# A minibinder on the helical face of a putative aldolase

The starting design was a helical minibinder of 68 residues, set against the putative 4-hydroxy-4-methyl-2-oxoglutarate aldolase of Xanthomonas oryzae. All structures and binding outcomes here were predicted from models, and none was measured.

Target sequence: MTWTTPDLCDRYPEVTIAEPPFRHFGGRTVFCGPMVTVRCFEDNSRMRELAATPGDARVLVVDGQGSLKHALLGDQIAANAVANGWAGVLIHGGVRDVEMLASLPLGVLALAACPRRTERRDLGDVDVPVSFAGVPFVPGHWLYADANGVLVSPQPLSLDGASGSI

Starting binder: FLEEFRRDGSLSARTILEVFRSPDPEAAREMLRLYREAGFPGAKRLFEHFAPQASPENARLIREYIAQ

This is the structural model for those sequences.
Amino acid sequence: MTWTTPDLCDRYPEVTIAEPPFRHFGGRTVFCGPMVTVRCFEDNSRMRELAATPGDARVLVVDGQGSLKHALLGDQIAANAVANGWAGVLIHGGVRDVEMLASLPLGVLALAACPRRTERRDLGDVDVPVSFAGVPFVPGHWLYADANGVLVSPQPLSLDGASGSI
Amino acid sequence: FLEEFRRDGSLSARTILEVFRSPDPEAAREMLRLYREAGFPGAKRLFEHFAPQASPENARLIREYIAQ
């Protein structure tokens, strides 16, 4: 680990901090990258499509509007995201297959586990700003996550000094 | 797993684990070939993560895949 969100907050005291309801479900608890955003409601069509495209170490931010009635992500989409080079996902909603998610080298932040999958009605918006946890998530902005929390920045943060930390 | 790959373009984590736990190394060879041919940029990382849970022969196949 070369950086932490507390150290980034100390270096960048004006950085935006997401409110804390998210839990780590993935096998990678430290991840960062530029954001790709989705807004949807109990429909994972757009997320599934994006996970199947080259991730280029980006973070997929999905505003499922907080619904915990249907999981937006399970082990198939997560494995495909790893295979396509995504760094992680942040989900304002639920996930399933949490035992398998924990074994995958993918960042997965979500509100809770939920055993039922969504329907797929070919709905949802890609690359629109979404807002939750007191934070606007804007496409192309940067997300930094670890066990302490989630930060968002319009520009990439310097991780320079953090790489010397042991 | 061939039918799932054709339908979905990829495999679930459960299916990948089941293939690597199998005593039949031919299934693992076929799966690794499919992912290599498809050109997934993160496939090495994905499969390396399953190596500790794989059968000894399949773990060797994973290491060979990663070395390429």
């Amino acid at each position: 680990m070369t950086w932490t969100t507390p150290d980034l907050c100390d270096r960048y005291p004006e950085v935006t901090i997401a409110e804390p309801p998210f839990r780590h479900f993935g096998g990678r608890t430290v991840f960062c990258g530029p954001m790709v955003t989705v807004r949807c409601f109990e429909d994972n069509s757009r997320m599934r499509e994006l996970a199947a495209t080259p991730g280029d170490a980006r973070v997929l931010v999905v505003d499922g509007q907080g619904s915990l009635k249907h999981a937006l992500l399970g082990d198939q989409i997560a494995a495909n995201a790893v295979a396509n080079g995504w760094a992680g996902v942040l989900i304002h909603g639920g996930v399933r297959d949490v035992e398998m998610l924990a074994s995958l080298p993918l960042g997965v932040l979500a509100l809770a586990a939920c055993p039922r999958r969504t329907e797929r009605r070919d709905l949802g918006d890609v690359d629109v700003p979404v807002s939750f946890a007191g934070v606007p998530f804007v496409p192309g902005h940067w997300l930094y996550a670890d066990a302490n929390g989630v930060l968002v920045s319009p520009q990439p943060l310097s991780l320079d000094g953090a790489s010397g930390s042991i | 797993f061939l039918e799932e790959f054709r339908r979905d373009g990829s495999l679930s984590a459960r299916t990948i684990l089941e293939v690597f736990r199998s005593p039949d190394p031919e299934a693992a060879r076929e799966m690794l070939r499919l992912y290599r041919e498809a050109g997934f940029p993160g496939a090495k990382r994905l499969f390396e993560h399953f190596a500790p849970q794989a059968s000894p022969e399949n773990a060797r196949l994973i290491r060979e895949y990663i070395a390429q």

Binder D8 formed a salt bridge with target R48, the following loop lay against target Q76 and N80, and binder A13 and R14 met target D75. A second binder loop, F40 to G42, covered target A83 and N84. The binder's fourth helix rested on a largely nonpolar patch comprising target A79, V82, A83, L104 and P105. Below, residues belong to the binder unless assigned to the target.

## The two loops and their flanking helices

The first candidate was F40→K + G42→A. F40 had rested against target A83 and N84, and G42 had shared a backbone hydrogen bond with target A83. The variant was predicted to come out far ahead of the starting design and became the current lead. K40 hydrogen-bonded to target N80, A42 kept the backbone bond and added packing, and A43 gained its own backbone bond to target A83. The loop probably fitted the end of the target helix better, though neither mutation could be credited alone.

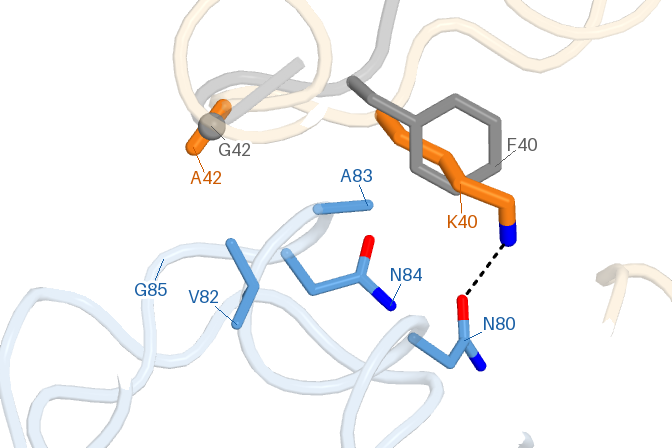
F40→K + G42→A beside target N80, A83 and N84, with old side chains gray, new ones orange and target residues blue. Only one of the repeated predictions is pictured each time, with dashes for its possible hydrogen bonds; a bond that most other predictions lack is treated as absent in the text.

In D8→E + R14→K + P41→A, the original residues had touched target R48 and Q76, D75, and N84, respectively. Modelled binding was far weaker than the current lead's. E8 paired with target R48 and R120 but lacked the hydrogen bond to target Q76. A41 made no lasting contact, and A13 and A42 lost their backbone bonds. These losses may have outweighed the extra salt bridge.

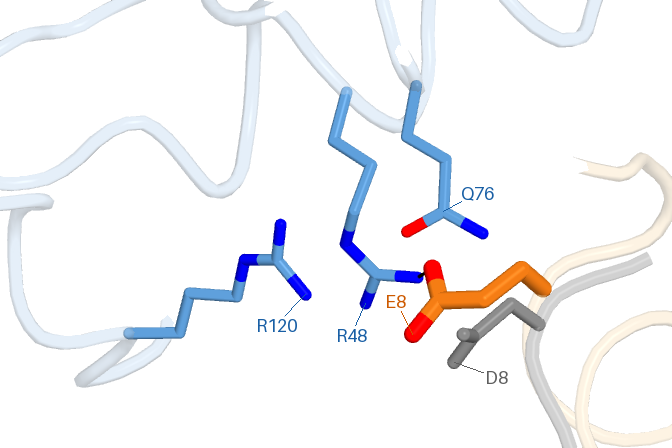
D8→E beside target R48, Q76 and R120.

L17→H + A42→R + A43→S changed a leucine that grazed target M100 and both alanines bonded to target A83. In the model it looked like a far worse binder than the current lead. It could not be placed reliably on the target, so no contacts could explain the result.

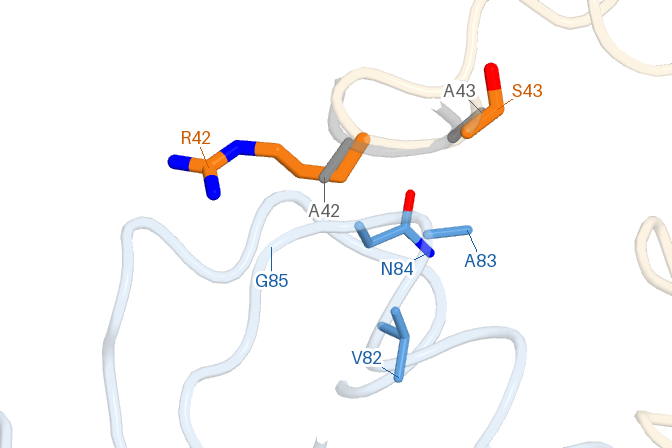
A42→R + A43→S near target V82, A83, N84 and G85.

Before E4→N + P41→Y + F50→I, E4 had brushed target Q76, P41 had met target N84, and F50 had lain on target M100 and L104. The candidate was expected to finish level with the current lead and was not kept. Y41 spread over target P54, N84 and G85 and bonded to the backbone of target D56 and N84, while N4 and I50 made no stable contact. Gains and losses may have cancelled.

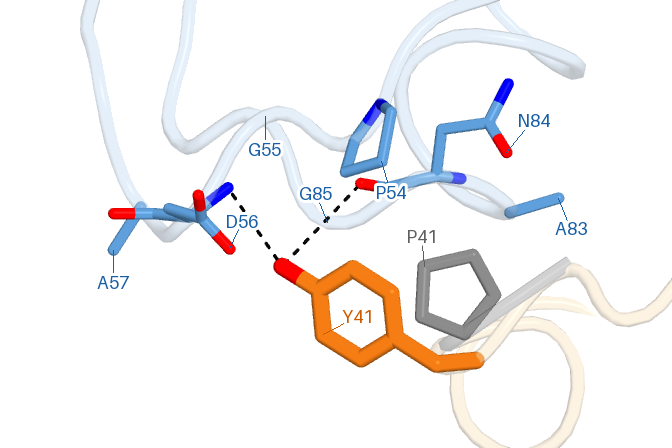
P41→Y beside target P54, D56, N84 and G85.

R7→D + S12→Q + F50→V replaced residues that had skimmed target R48, leaned on target Q76, and covered target M100 and L104, respectively. Computed binding fell far below that of the current lead. No dependable arrangement of the complex emerged, and the responsible mutation remained unknown.

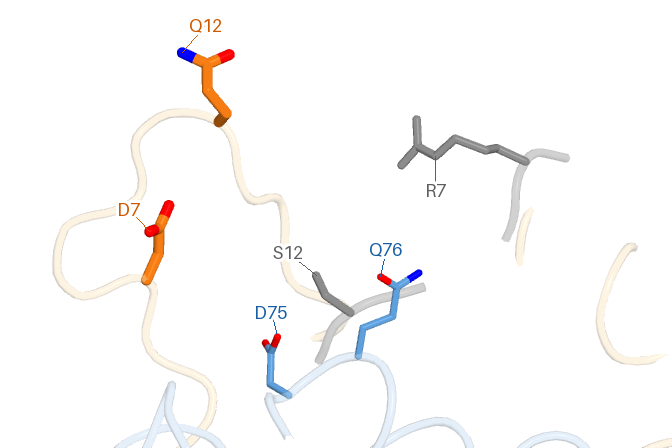
S12→Q + R7→D, overlaid on the earlier design's pose, with target D75 and Q76.

D8→E + Q53→R altered the aspartate bonded to target R48 and Q76, along with a glutamine that had no regular partner. By prediction it looked neither better nor worse than the current lead, which stayed. E8 again reached target R48 and R120, E4 bonded to target Q76, and R53 grazed target S103. Glutamate thus seemed tolerable, suggesting that its earlier setback owed more to R14→K or P41→A.

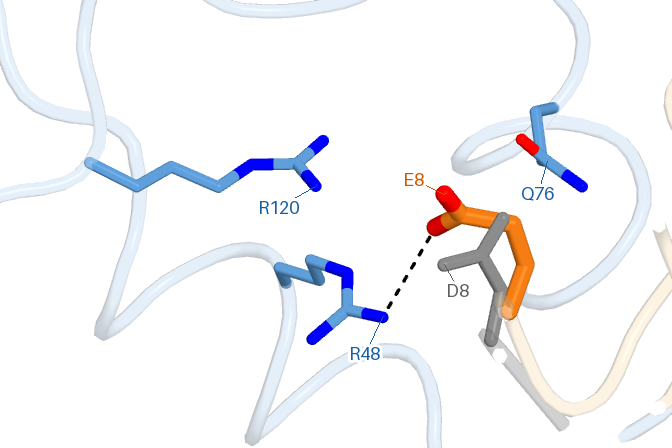
D8→E with target R48, Q76 and R120.

In S10→Q + P41→Q + A43→Y, the serine had contacted target Q76 and N80, the proline target N84, and the alanine target A83. The prediction put this candidate far behind the current lead. Q10 and Y43 both bonded to target N80, but K40 no longer did, Q41 disengaged, and the D8 salt bridge and A13 backbone bond disappeared. Larger side chains may have crowded this region and displaced established contacts.

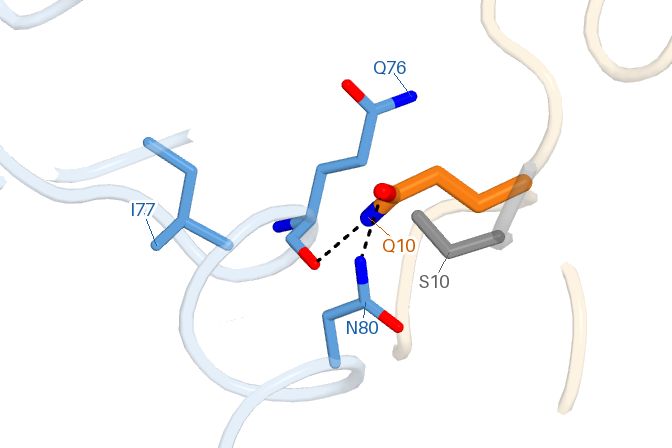
S10→Q beside target Q76, I77 and N80.

## The fourth helix and the adjoining loops

G9→Y + H49→Y changed a glycine lightly touching target N80 and a histidine resting on target P105. The variant was computed to bind far less tightly than the current lead. Y49 added contact with target S103, but Y9 gained nothing, and D8 and S10 each lost an interaction with target Q76. Glycine permits backbone angles that tyrosine disfavors, so the first loop may have been strained.

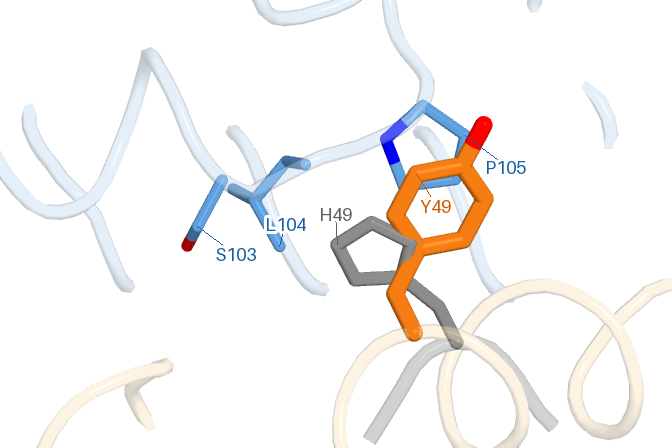
H49→Y beside target S103, L104 and P105.

K40→I + R45→G removed the lysine bonded to target N80 and an arginine that lay on target P105, near the like charge of target R28. As modelled, it looked far poorer than the current lead. I40 touched target A83 and N84 without the hydrogen bond, G45 made no lasting contact, and L46 left target A79. Both the missing bond and a helix loosened by glycine were plausible causes.

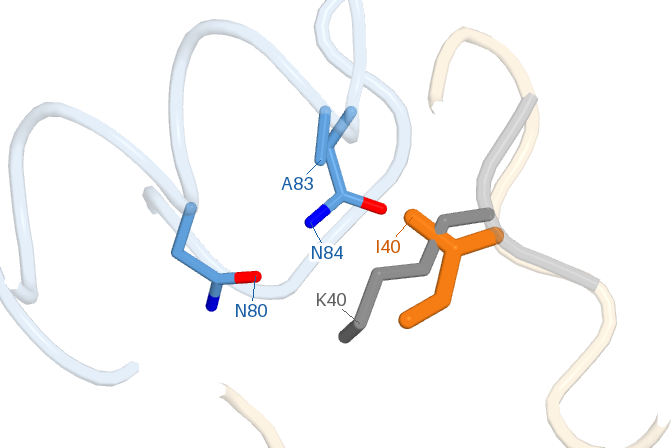
K40→I beside target N80, A83 and N84.

Before L11→F + A42→G + L46→F, L11 had grazed target Q76 and A79, A42 had held target A83, and L46 had sat on target A79 and V82. The candidate was predicted to trail the current lead. F11 remained peripheral and F46 added target A83, but G42 kept only its backbone bond, and A13 and F50 lost some packing. A more flexible loop may have contributed.

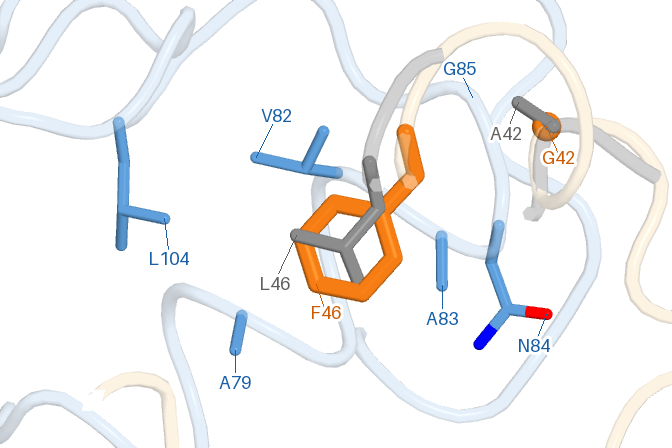
L46→F + A42→G near target A79, V82, A83 and N84.

R45→L + L46→F + A51→L changed the arginine on target P105, the leucine on target A79 and V82, and an alanine without stable target contact. Predicted binding was tighter, and this candidate became the current lead. F46 spanned target A79, V82 and A83, and K40 added target N84, although F50 left target L104. Neither new leucine engaged the target steadily. Broader nonpolar coverage and relief of repulsion from target R28 were both possible explanations.

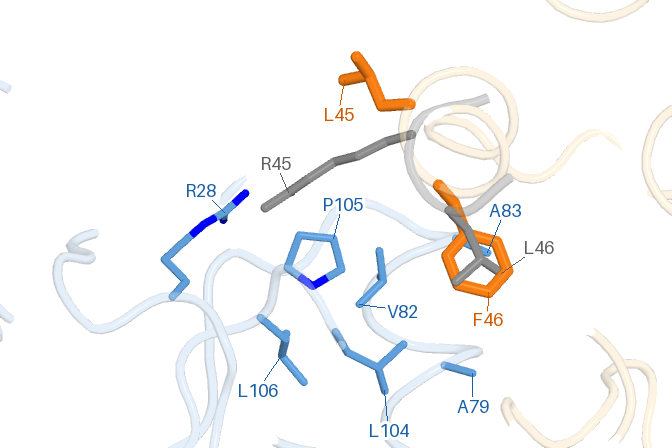
L46→F + R45→L near target R28, A79, V82, A83 and P105.

In H49→S + Q53→R, the histidine had bonded to the backbone of target S103 and touched target P105, while the glutamine had been unengaged. In the model the variant looked about as good as the current lead, and it was set aside. S49 still met target P105, and R53 now bonded to target S103, perhaps compensating for the histidine.

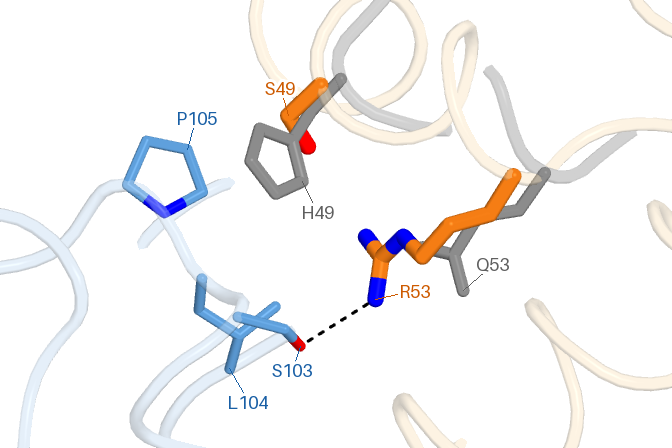
H49→S + Q53→R beside target S103, L104 and P105.

## Along the target helix from Q76 to N84

Before E4→L + K40→Q + F50→L, E4 had skimmed target Q76, K40 had engaged target N80, A83 and N84, and F50 had lacked a consistent partner. The candidate was expected to fall far behind the current lead. Its placement was too uncertain to interpret, though the result fitted a useful role for K40.

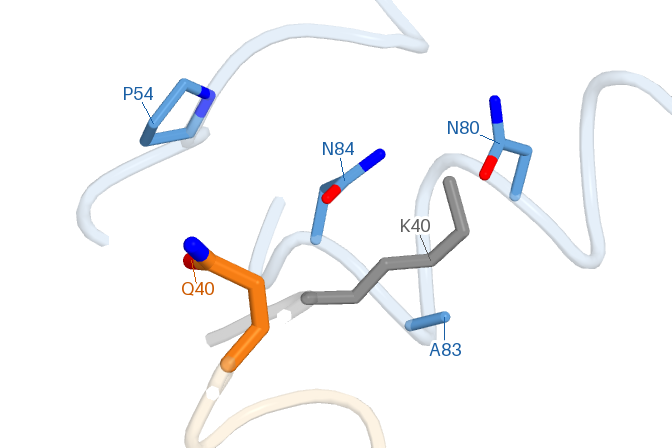
K40→Q, overlaid on the earlier design's pose, near target P54, N80, A83 and N84.

D8→N + L11→V changed the acid paired with target R48 and a leucine just touching target Q76 and A79. Computed affinity was lower than the current lead's. N8 hydrogen-bonded to target R48 and Q76 but could form no salt bridge, and S10 lost its backbone bond. Since V11 kept the same faint contacts, the missing charge was the likelier cause.

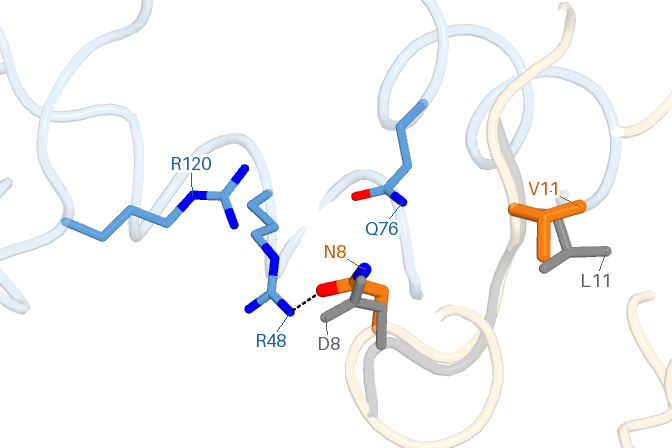
D8→N + L11→V near target R48, Q76 and R120.

D8→E + L32→M + A42→G involved the aspartate at target R48 and Q76, a leucine off the interface, and the alanine bonded to target A83. The model made it look worse than the current lead. E8 kept the salt bridge without the bond to target Q76. G42 kept its backbone bond, but K40 slipped off target N84. Glycine again came under suspicion, without being isolated.

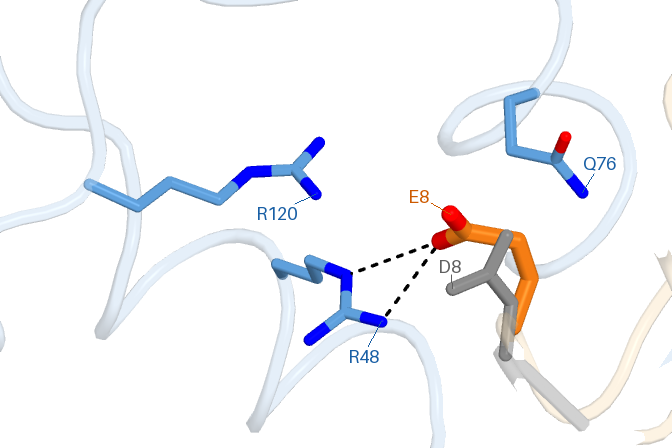
D8→E near target R48, Q76 and R120.

In S10→F + K40→I, both original residues had contacted target N80, and the serine's backbone had also bonded to target Q76. The variant was predicted to land far behind the current lead. No trustworthy pose was found, so a mismatch between nonpolar side chains and the target's amides remained conjecture.

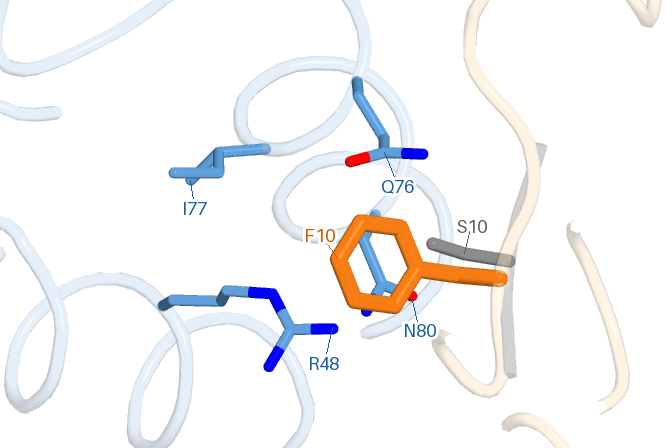
S10→F near target R48, Q76, I77 and N80.

S12→N + A43→V enlarged the serine against target Q76 and the alanine bonded to target A83. Modelled binding was much weaker than the current lead's. N12 only grazed target Q76, while V43 retained the backbone bond. Such modest changes did not explain so large a drop, although valine's branched side chain may have suited the helix poorly.

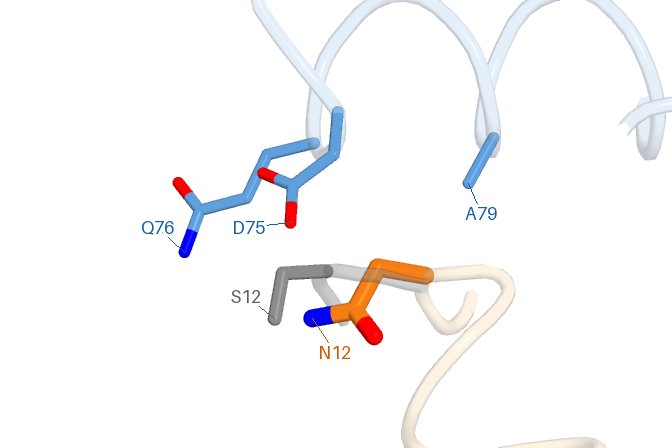
S12→N beside target D75, Q76 and A79.

A42→G + F46→L restored two starting residues where alanine had bonded to target A83 and phenylalanine had covered target A79, V82 and A83. By prediction it looked far worse than the current lead. G42 kept the bond, but L46 no longer reached target A83, K40 left target N84, and P41 left target P54. New packing by L45 apparently could not offset a less well seated loop.

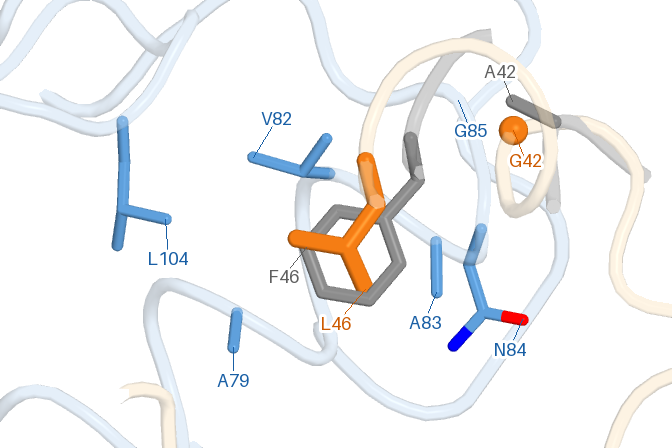
F46→L + A42→G near target A79, V82, A83 and N84.

## The interface as a whole

The best design carried F40→K + G42→A + R45→L + L46→F + A51→L. Its interface was modelled with confidence, and it was predicted to bind far better than the starting design.

Final binder: FLEEFRRDGSLSARTILEVFRSPDPEAAREMLRLYREAGKPAAKLFFEHFLPQASPENARLIREYIAQ

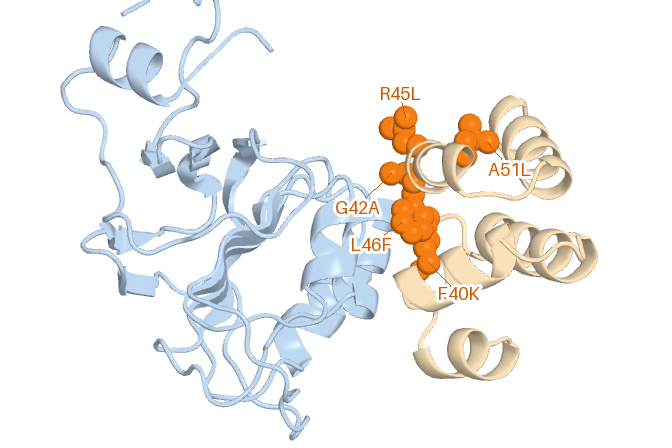
The final complex, with the target pale blue, the binder pale orange and side chains that differ from the start as orange spheres.

The predictions favored an acid at binder position 8 facing target R48, with aspartate also bonding to target Q76. They favored small polar residues at 10 and 12, next to the backbone bonds from 13 and 14 to target D75. Around target N80, A83 and N84, the preferred combination was lysine at 40, proline at 41 (tyrosine seemed tolerable) and alanines at 42 and 43. Phenylalanine at 46 covered the nonpolar patch beside an uncharged leucine at 45, while position 49 appeared more forgiving.

The predictions disfavored candidates with bulkier residues at 9, 10, 12 or 43, glycine at 42 or 45, a neutral residue at 8, or a replacement for K40. Because every candidate combined mutations, these preferences remained inferences. Overall, the models favored compact loops that kept their backbone hydrogen bonds to the target, supported by a salt bridge on one side and aromatic packing on the other.